# Mutating a nanobody against a phage repressor protein

The target is a phage repressor protein.

Target sequence: MVVNTQKLKGKIVEKNTTQENVAKLCGMDRTTFYRKMKKGGDDFTIGEIHSMVSGIPLTKDEAMEIFF

Starting nanobody, numbered sequentially along the chain: EVQLVESGGGLVQAGDSLRLSCTASGRTDSLKVAAWFRQAPGKEREFVSVILLIYGLTDYADSVRGRFSISADSAKNTVYLQMNSLKPEDTAVYYCAVASVLRYREVYIPEKWAHWGQGTQVTVSS

Here is the predicted structure of the unmutated complex.
Amino acid sequence: MVVNTQKLKGKIVEKNTTQENVAKLCGMDRTTFYRKMKKGGDDFTIGEIHSMVSGIPLTKDEAMEIFF
Amino acid sequence: EVQLVESGGGLVQAGDSLRLSCTASGRTDSLKVAAWFRQAPGKEREFVSVILLIYGLTDYADSVRGRFSISADSAKNTVYLQMNSLKPEDTAVYYCAVASVLRYREVYIPEKWAHWGQGTQVTVSS
């Protein structure tokens, strides 16, 4: 299953944050986050996904639509 | 070190249900993801289901979607696989796996998981 990066980007904007802020939540720099997004998101770790769900934040339903 | 023990397997008839359990002990507080895999005789170990432990996000192989349900009880350090409407083709040894660090795409690949249980046999007769 491919991560729905367009939906993730949409939620980042909707929740009034930035990809840079989300990168910080995940413990990575902005360049690494953009690279993972550009490659379709498959390289995010489970820990990074958990950080995004809690910190953006995403509901369980939103997270299921983005990651599964 | 993490130790995993599966239980709940057995011999059942087509259409029956079983619930498998996988209990983790040892250093369990860093675990983030758990999965069930299965291996039929003469075949490679294949993905069945995964659960991301903090938020309960789940996925399933297409062959079991709608029939199997994965869940976790963090208080008991236990992951469950509820298997309904069992078919003879579900016959396999079922293995539980856990991890602290995996990439999203790696969760479907048996060779990427480091911690495995011993397996529990499920046999479904027609």

Every structure, gain, loss and neutral effect described here is a computational estimate, not a measurement.

## Step 1: L57N

In the L57N variant, the predicted interaction with the target is preserved. In the binder's CDR2 loop, L57 rests against target A63, M64 and F68. Asparagine still touches M64 and F68 and adds hydrogen bonds to the target backbone at A63 and F67, which may offset its lower hydrophobicity. The starting design remains the current lead.

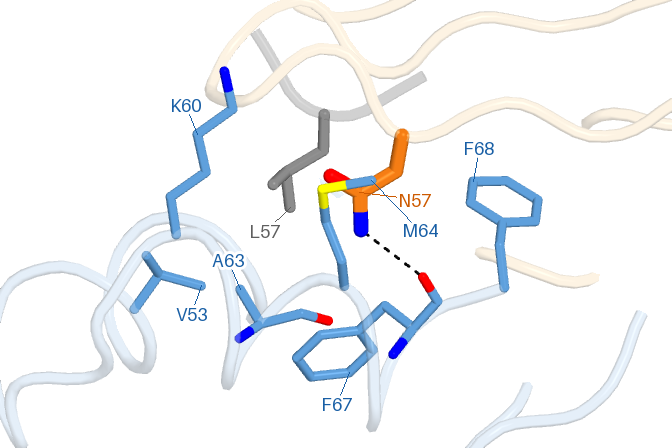
L57N near target A63, M64, F67 and F68, with the old side chain gray, the new one orange and target residues blue. Each close-up shows one of several predicted models, with close polar atoms joined by dashes; some don't hold up in repeat predictions, and the text doesn't count them.

## Step 2: R105G

R105G is a large predicted improvement on the current lead. In CDR3, R105 forms a salt bridge with target D43 and leans on D42. Glycine gives up these contacts but keeps the backbone hydrogen bond to D42, and binder Y104 gains its own backbone bond to that residue. Glycine's flexibility probably lets the backbones pair more closely. R105G is carried forward.

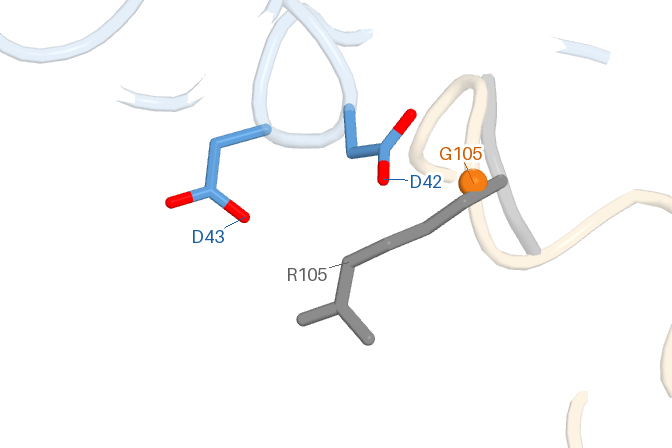
R105G beside target D42 and D43.

## Step 3: I54K/Y55D

For binding to the target, I54K/Y55D is predicted to be beneficial. In CDR2, K54 touches target H50 as isoleucine did. D55 loses tyrosine's contact with target S54 but stays against H50 and V53 and gains a hydrogen bond to H50. A carboxylate suits histidine, though this step cannot separate the mutations' effects. Both join the current lead.

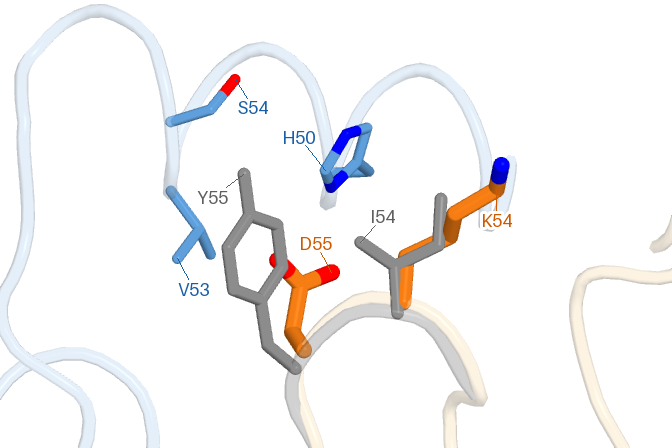
I54K/Y55D with target H50, V53 and S54.

## Step 4: D55T

With D55T in place, the binder is expected to hold the target more loosely. Threonine still touches target H50 and V53, but the hydrogen bond to H50 disappears. This suggests that aspartate contributes through its polar interaction as well as its fit. D55 stays.

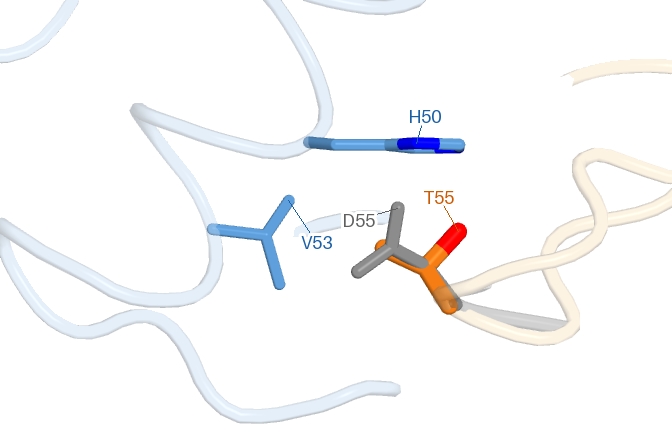
D55T next to target H50 and V53.

## Step 5: T58V

In the T58V variant, the modelled interaction is essentially unchanged. Binder T58 only grazes target M64 and F68, as does the similarly shaped valine, so the hydroxyl seems dispensable. The current lead keeps T58.

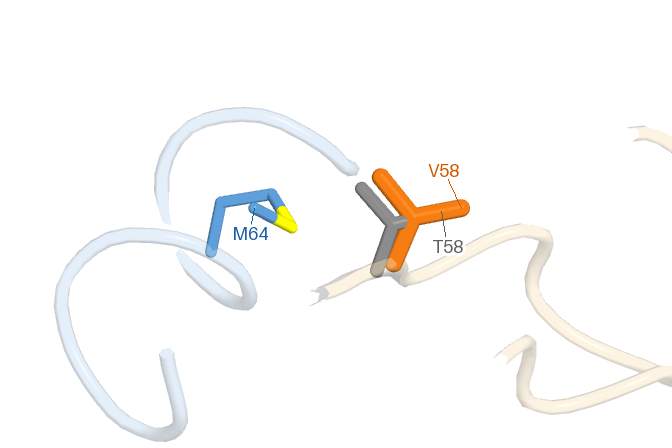
T58V and target M64.

## Step 6: Y104W/G105Y

Y104W/G105Y is a large predicted regression from the current lead. Tryptophan retains the hydrogen bonds of binder Y104 and its contacts with target I49, F67 and F68, while trading M1 and V2 for I46. Y105 puts a side chain back against target D42. Crowding in CDR3 is plausible, but either mutation could be responsible. Neither is kept.

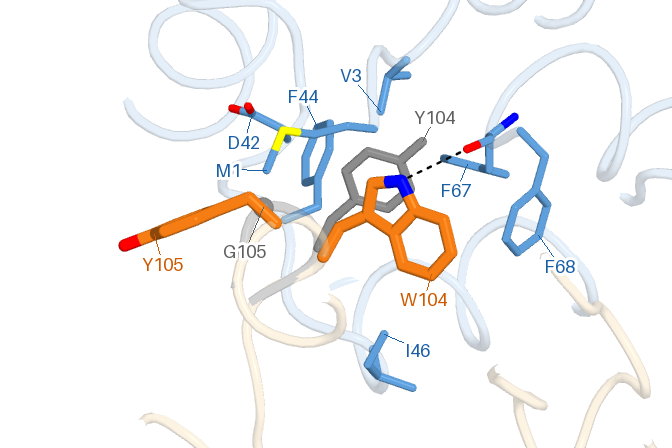
Y104W/G105Y among target D42, F44, I46, F67 and F68.

## Step 7: L57K/D59Y

For predicted binding, L57K/D59Y is very harmful. In the current lead, L57 lies against target A63, M64 and F68, and binder D59 against target M1 and F68. The variant cannot be placed reliably on the target, so its contacts are unknown. A charge in this hydrophobic patch, or a bulky ring beside it, might be the cause. Both mutations are dropped.

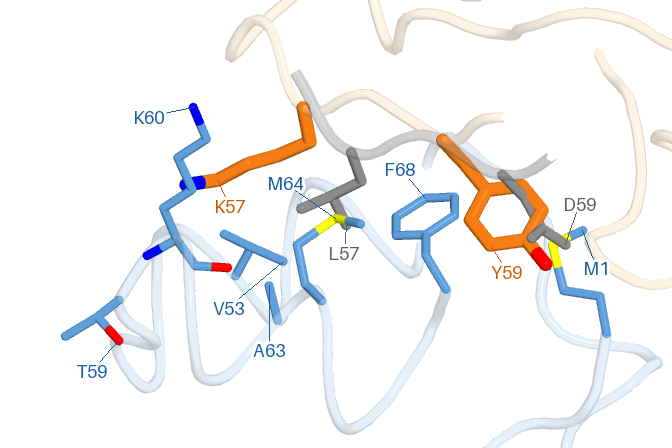
L57K/D59Y with target M1, A63, M64 and F68.

## Step 8: L57V

Once L57V is introduced, the binder is predicted to bind more loosely. The shorter valine touches target M64 but no longer reaches A63 or F68. Since asparagine reaches both and is tolerated, length seems to matter more here than hydrophobicity alone. L57 stays.

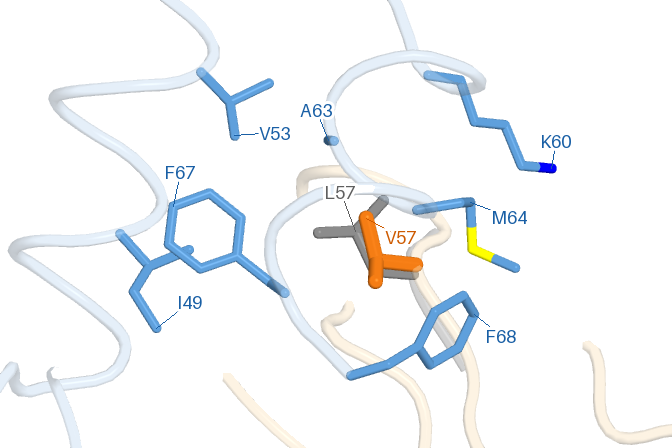
L57V facing target A63, M64 and F68.

## Step 9: T58S

In the T58S variant, the computed interaction is preserved. Serine, like threonine, only skims target M64 and F68, so removing the methyl group apparently costs little. The current lead is unchanged.

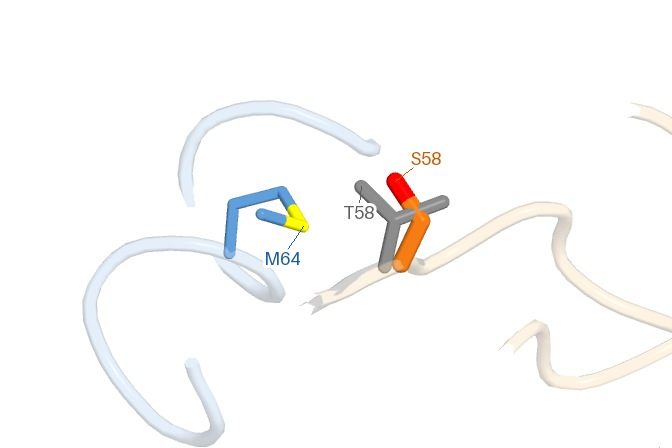
T58S near target M64.

## Step 10: V33Y/D59Y

V33Y/D59Y marks a steep predicted decline from the current lead. V33, in CDR1, normally touches target I46, while binder D59 meets target M1 and F68. No dependable model of the complex emerges to explain the loss. D59Y also appears in step 7, which makes it a suspect, but it is not tested alone. The pair is discarded.

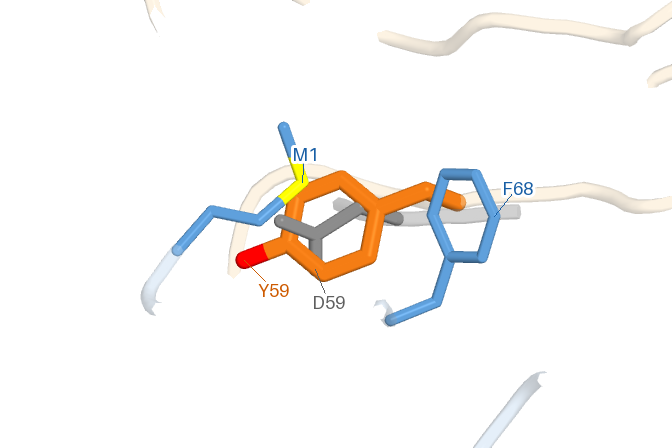
D59Y beside target M1 and F68.

## Step 11: R103Y

For binding to the target, R103Y is predicted to be inconsequential. Binder R103 forms a salt bridge with target D43, whereas tyrosine lies against D43 and T45. The extra surface may compensate, or the charge pair may contribute little. R103 is retained.

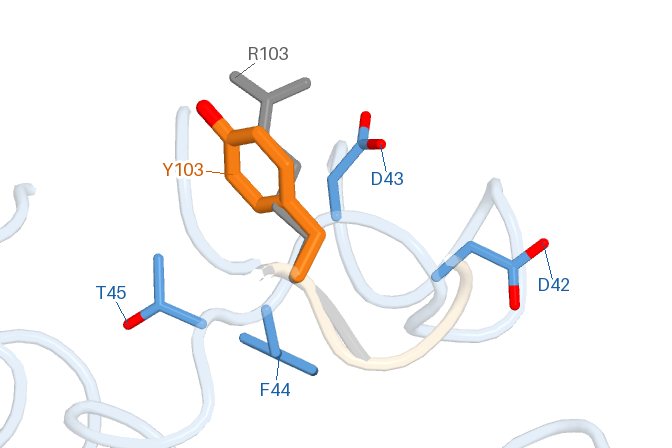
R103Y with target D43 and T45.

## Step 12: D55W/D59E

With D55W/D59E, the binder is expected to bind far more loosely. Tryptophan adds contact with target S54 but replaces aspartate's hydrogen bond to H50 with one to that residue's backbone. Binder E59 keeps target F68 and loses M1. The result fits the preference for D55 seen in step 4, although D59E may share the blame. Neither is adopted.

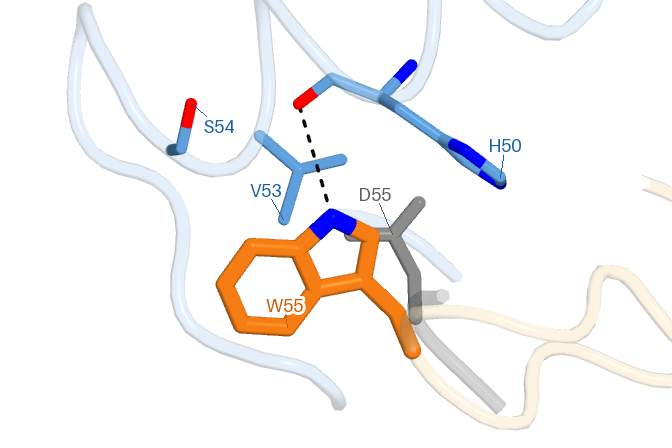
D55W against target H50, V53 and S54.

## Step 13: G105F

In the G105F variant, the predicted interaction is weakened. Phenylalanine touches target D42, but the backbone hydrogen bond from binder position 105 is lost. Arginine keeps that bond and is also inferior to glycine, so the broader problem is probably bulk or reduced flexibility. G105 stays.

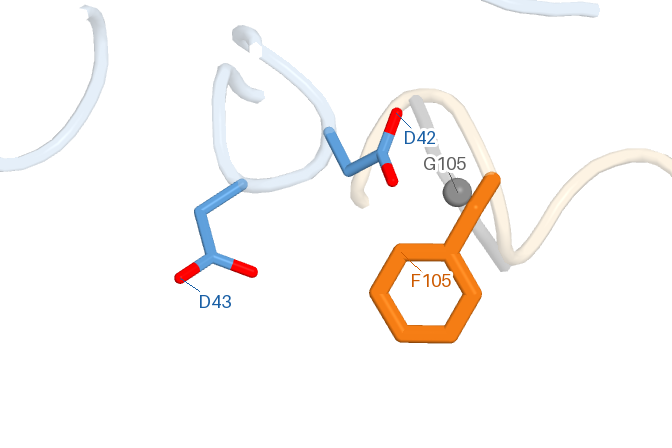
G105F next to target D42 and D43.

## Step 14: Y104L

Y104L is a predicted improvement on the current lead. Leucine keeps the backbone pairing with target D42 and F44 and the hydrophobic contacts with I49, F67 and F68. It gives up target M1, V2 and V3 and the hydrogen bond to the F67 backbone. These losses do not explain the gain, though a smaller nonpolar side chain may fit more easily. Y104L is carried forward.

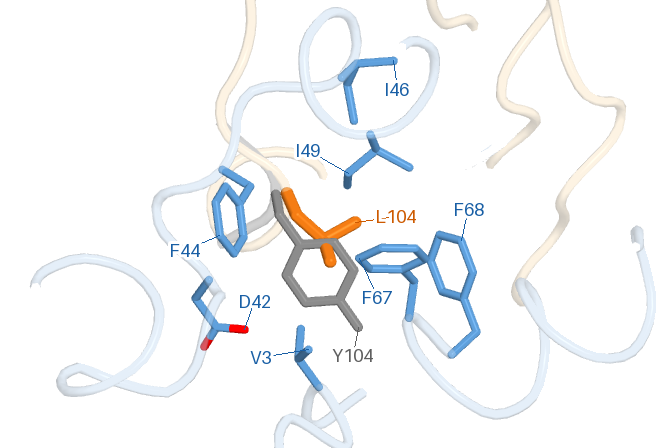
Y104L among target D42, F44, I49, F67 and F68.

## Step 15: G56L

For modelled binding, G56L makes little difference. This CDR2 position hydrogen-bonds to target K60 through its backbone, which leucine can do too, and the added side chain finds no new partner. The current lead keeps G56.

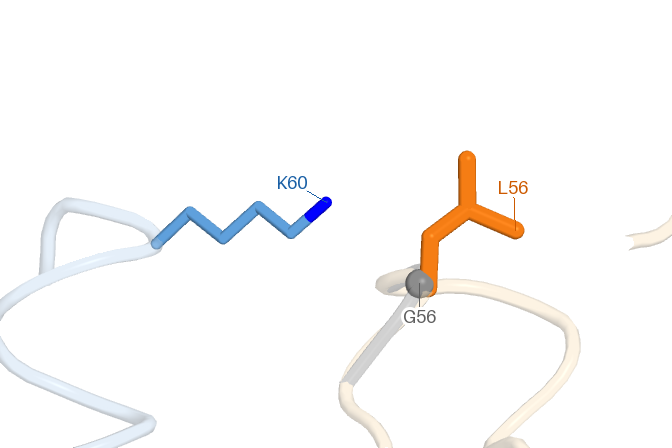
G56L beside target K60.

## Step 16: L104S/G105E

Once L104S/G105E is introduced, predicted binding becomes much weaker. Serine loses leucine's contacts with target I49, F67 and F68, while glutamate brings a negative charge close to target D42 and D43. Lost hydrophobic packing and charge repulsion could both contribute. Neither mutation is kept.

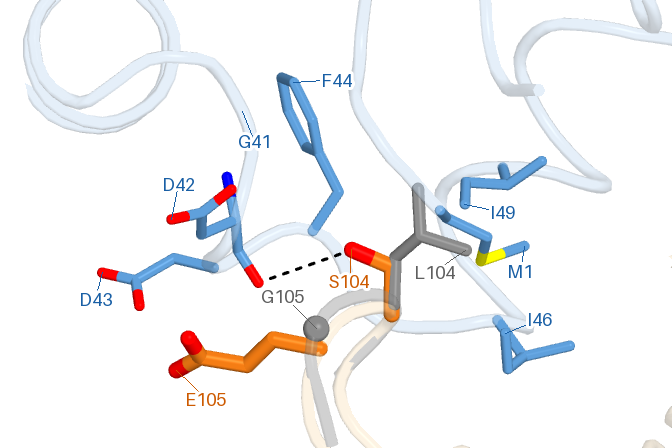
L104S/G105E with target D42, D43, F44 and I49.

## Step 17: T58Y

In the T58Y variant, the predicted interaction holds steady. Tyrosine settles against target M64, which threonine only brushes, but extra contact at this edge of the interface seems to add little. T58 stays.

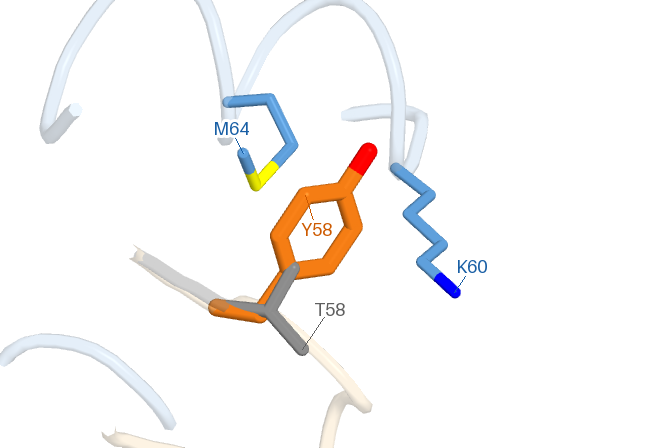
T58Y near target K60 and M64.

## The final design: I54K/Y55D/Y104L/R105G

The best design combines the mutations from steps 2, 3 and 14. Its interface is modelled with confidence, and it is predicted to bind far better than the starting nanobody.

Final sequence: EVQLVESGGGLVQAGDSLRLSCTASGRTDSLKVAAWFRQAPGKEREFVSVILLKDGLTDYADSVRGRFSISADSAKNTVYLQMNSLKPEDTAVYYCAVASVLRLGEVYIPEKWAHWGQGTQVTVSS

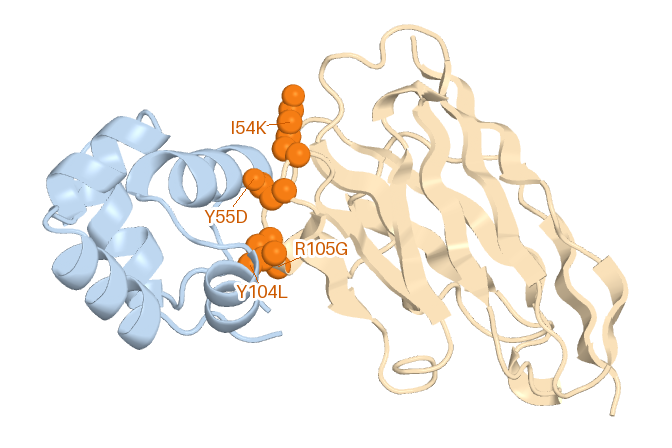
The final complex, with the target pale blue, the binder pale orange and the side chains that differ from the start as orange spheres.

## What this target wants from a binder

The predictions favor a CDR3 whose backbone pairs with target D42, F44 and I46, through binder positions 102, 104 and 105. At 104, leucine is the best side chain tried against the hydrophobic surface of target I49, F67 and F68. At binder 105, glycine is preferred even at the cost of a salt bridge.

In CDR2, they favor aspartate at 55 to hydrogen-bond with target H50, while the separate value of binder K54 is unknown. Position 57 needs enough reach to meet target A63 and F68, which leucine and asparagine provide. Binder positions 56, 58 and 103 tolerate the substitutions tried without benefiting.

The predictions argue against bulk at binder 105, threonine at 55 and a shorter side chain at 57. Less certainly, because the evidence comes from paired mutations, they also disfavor an acid at 105, serine or tryptophan at 104, lysine at 57, tryptophan at 55 and larger residues at 33 or 59.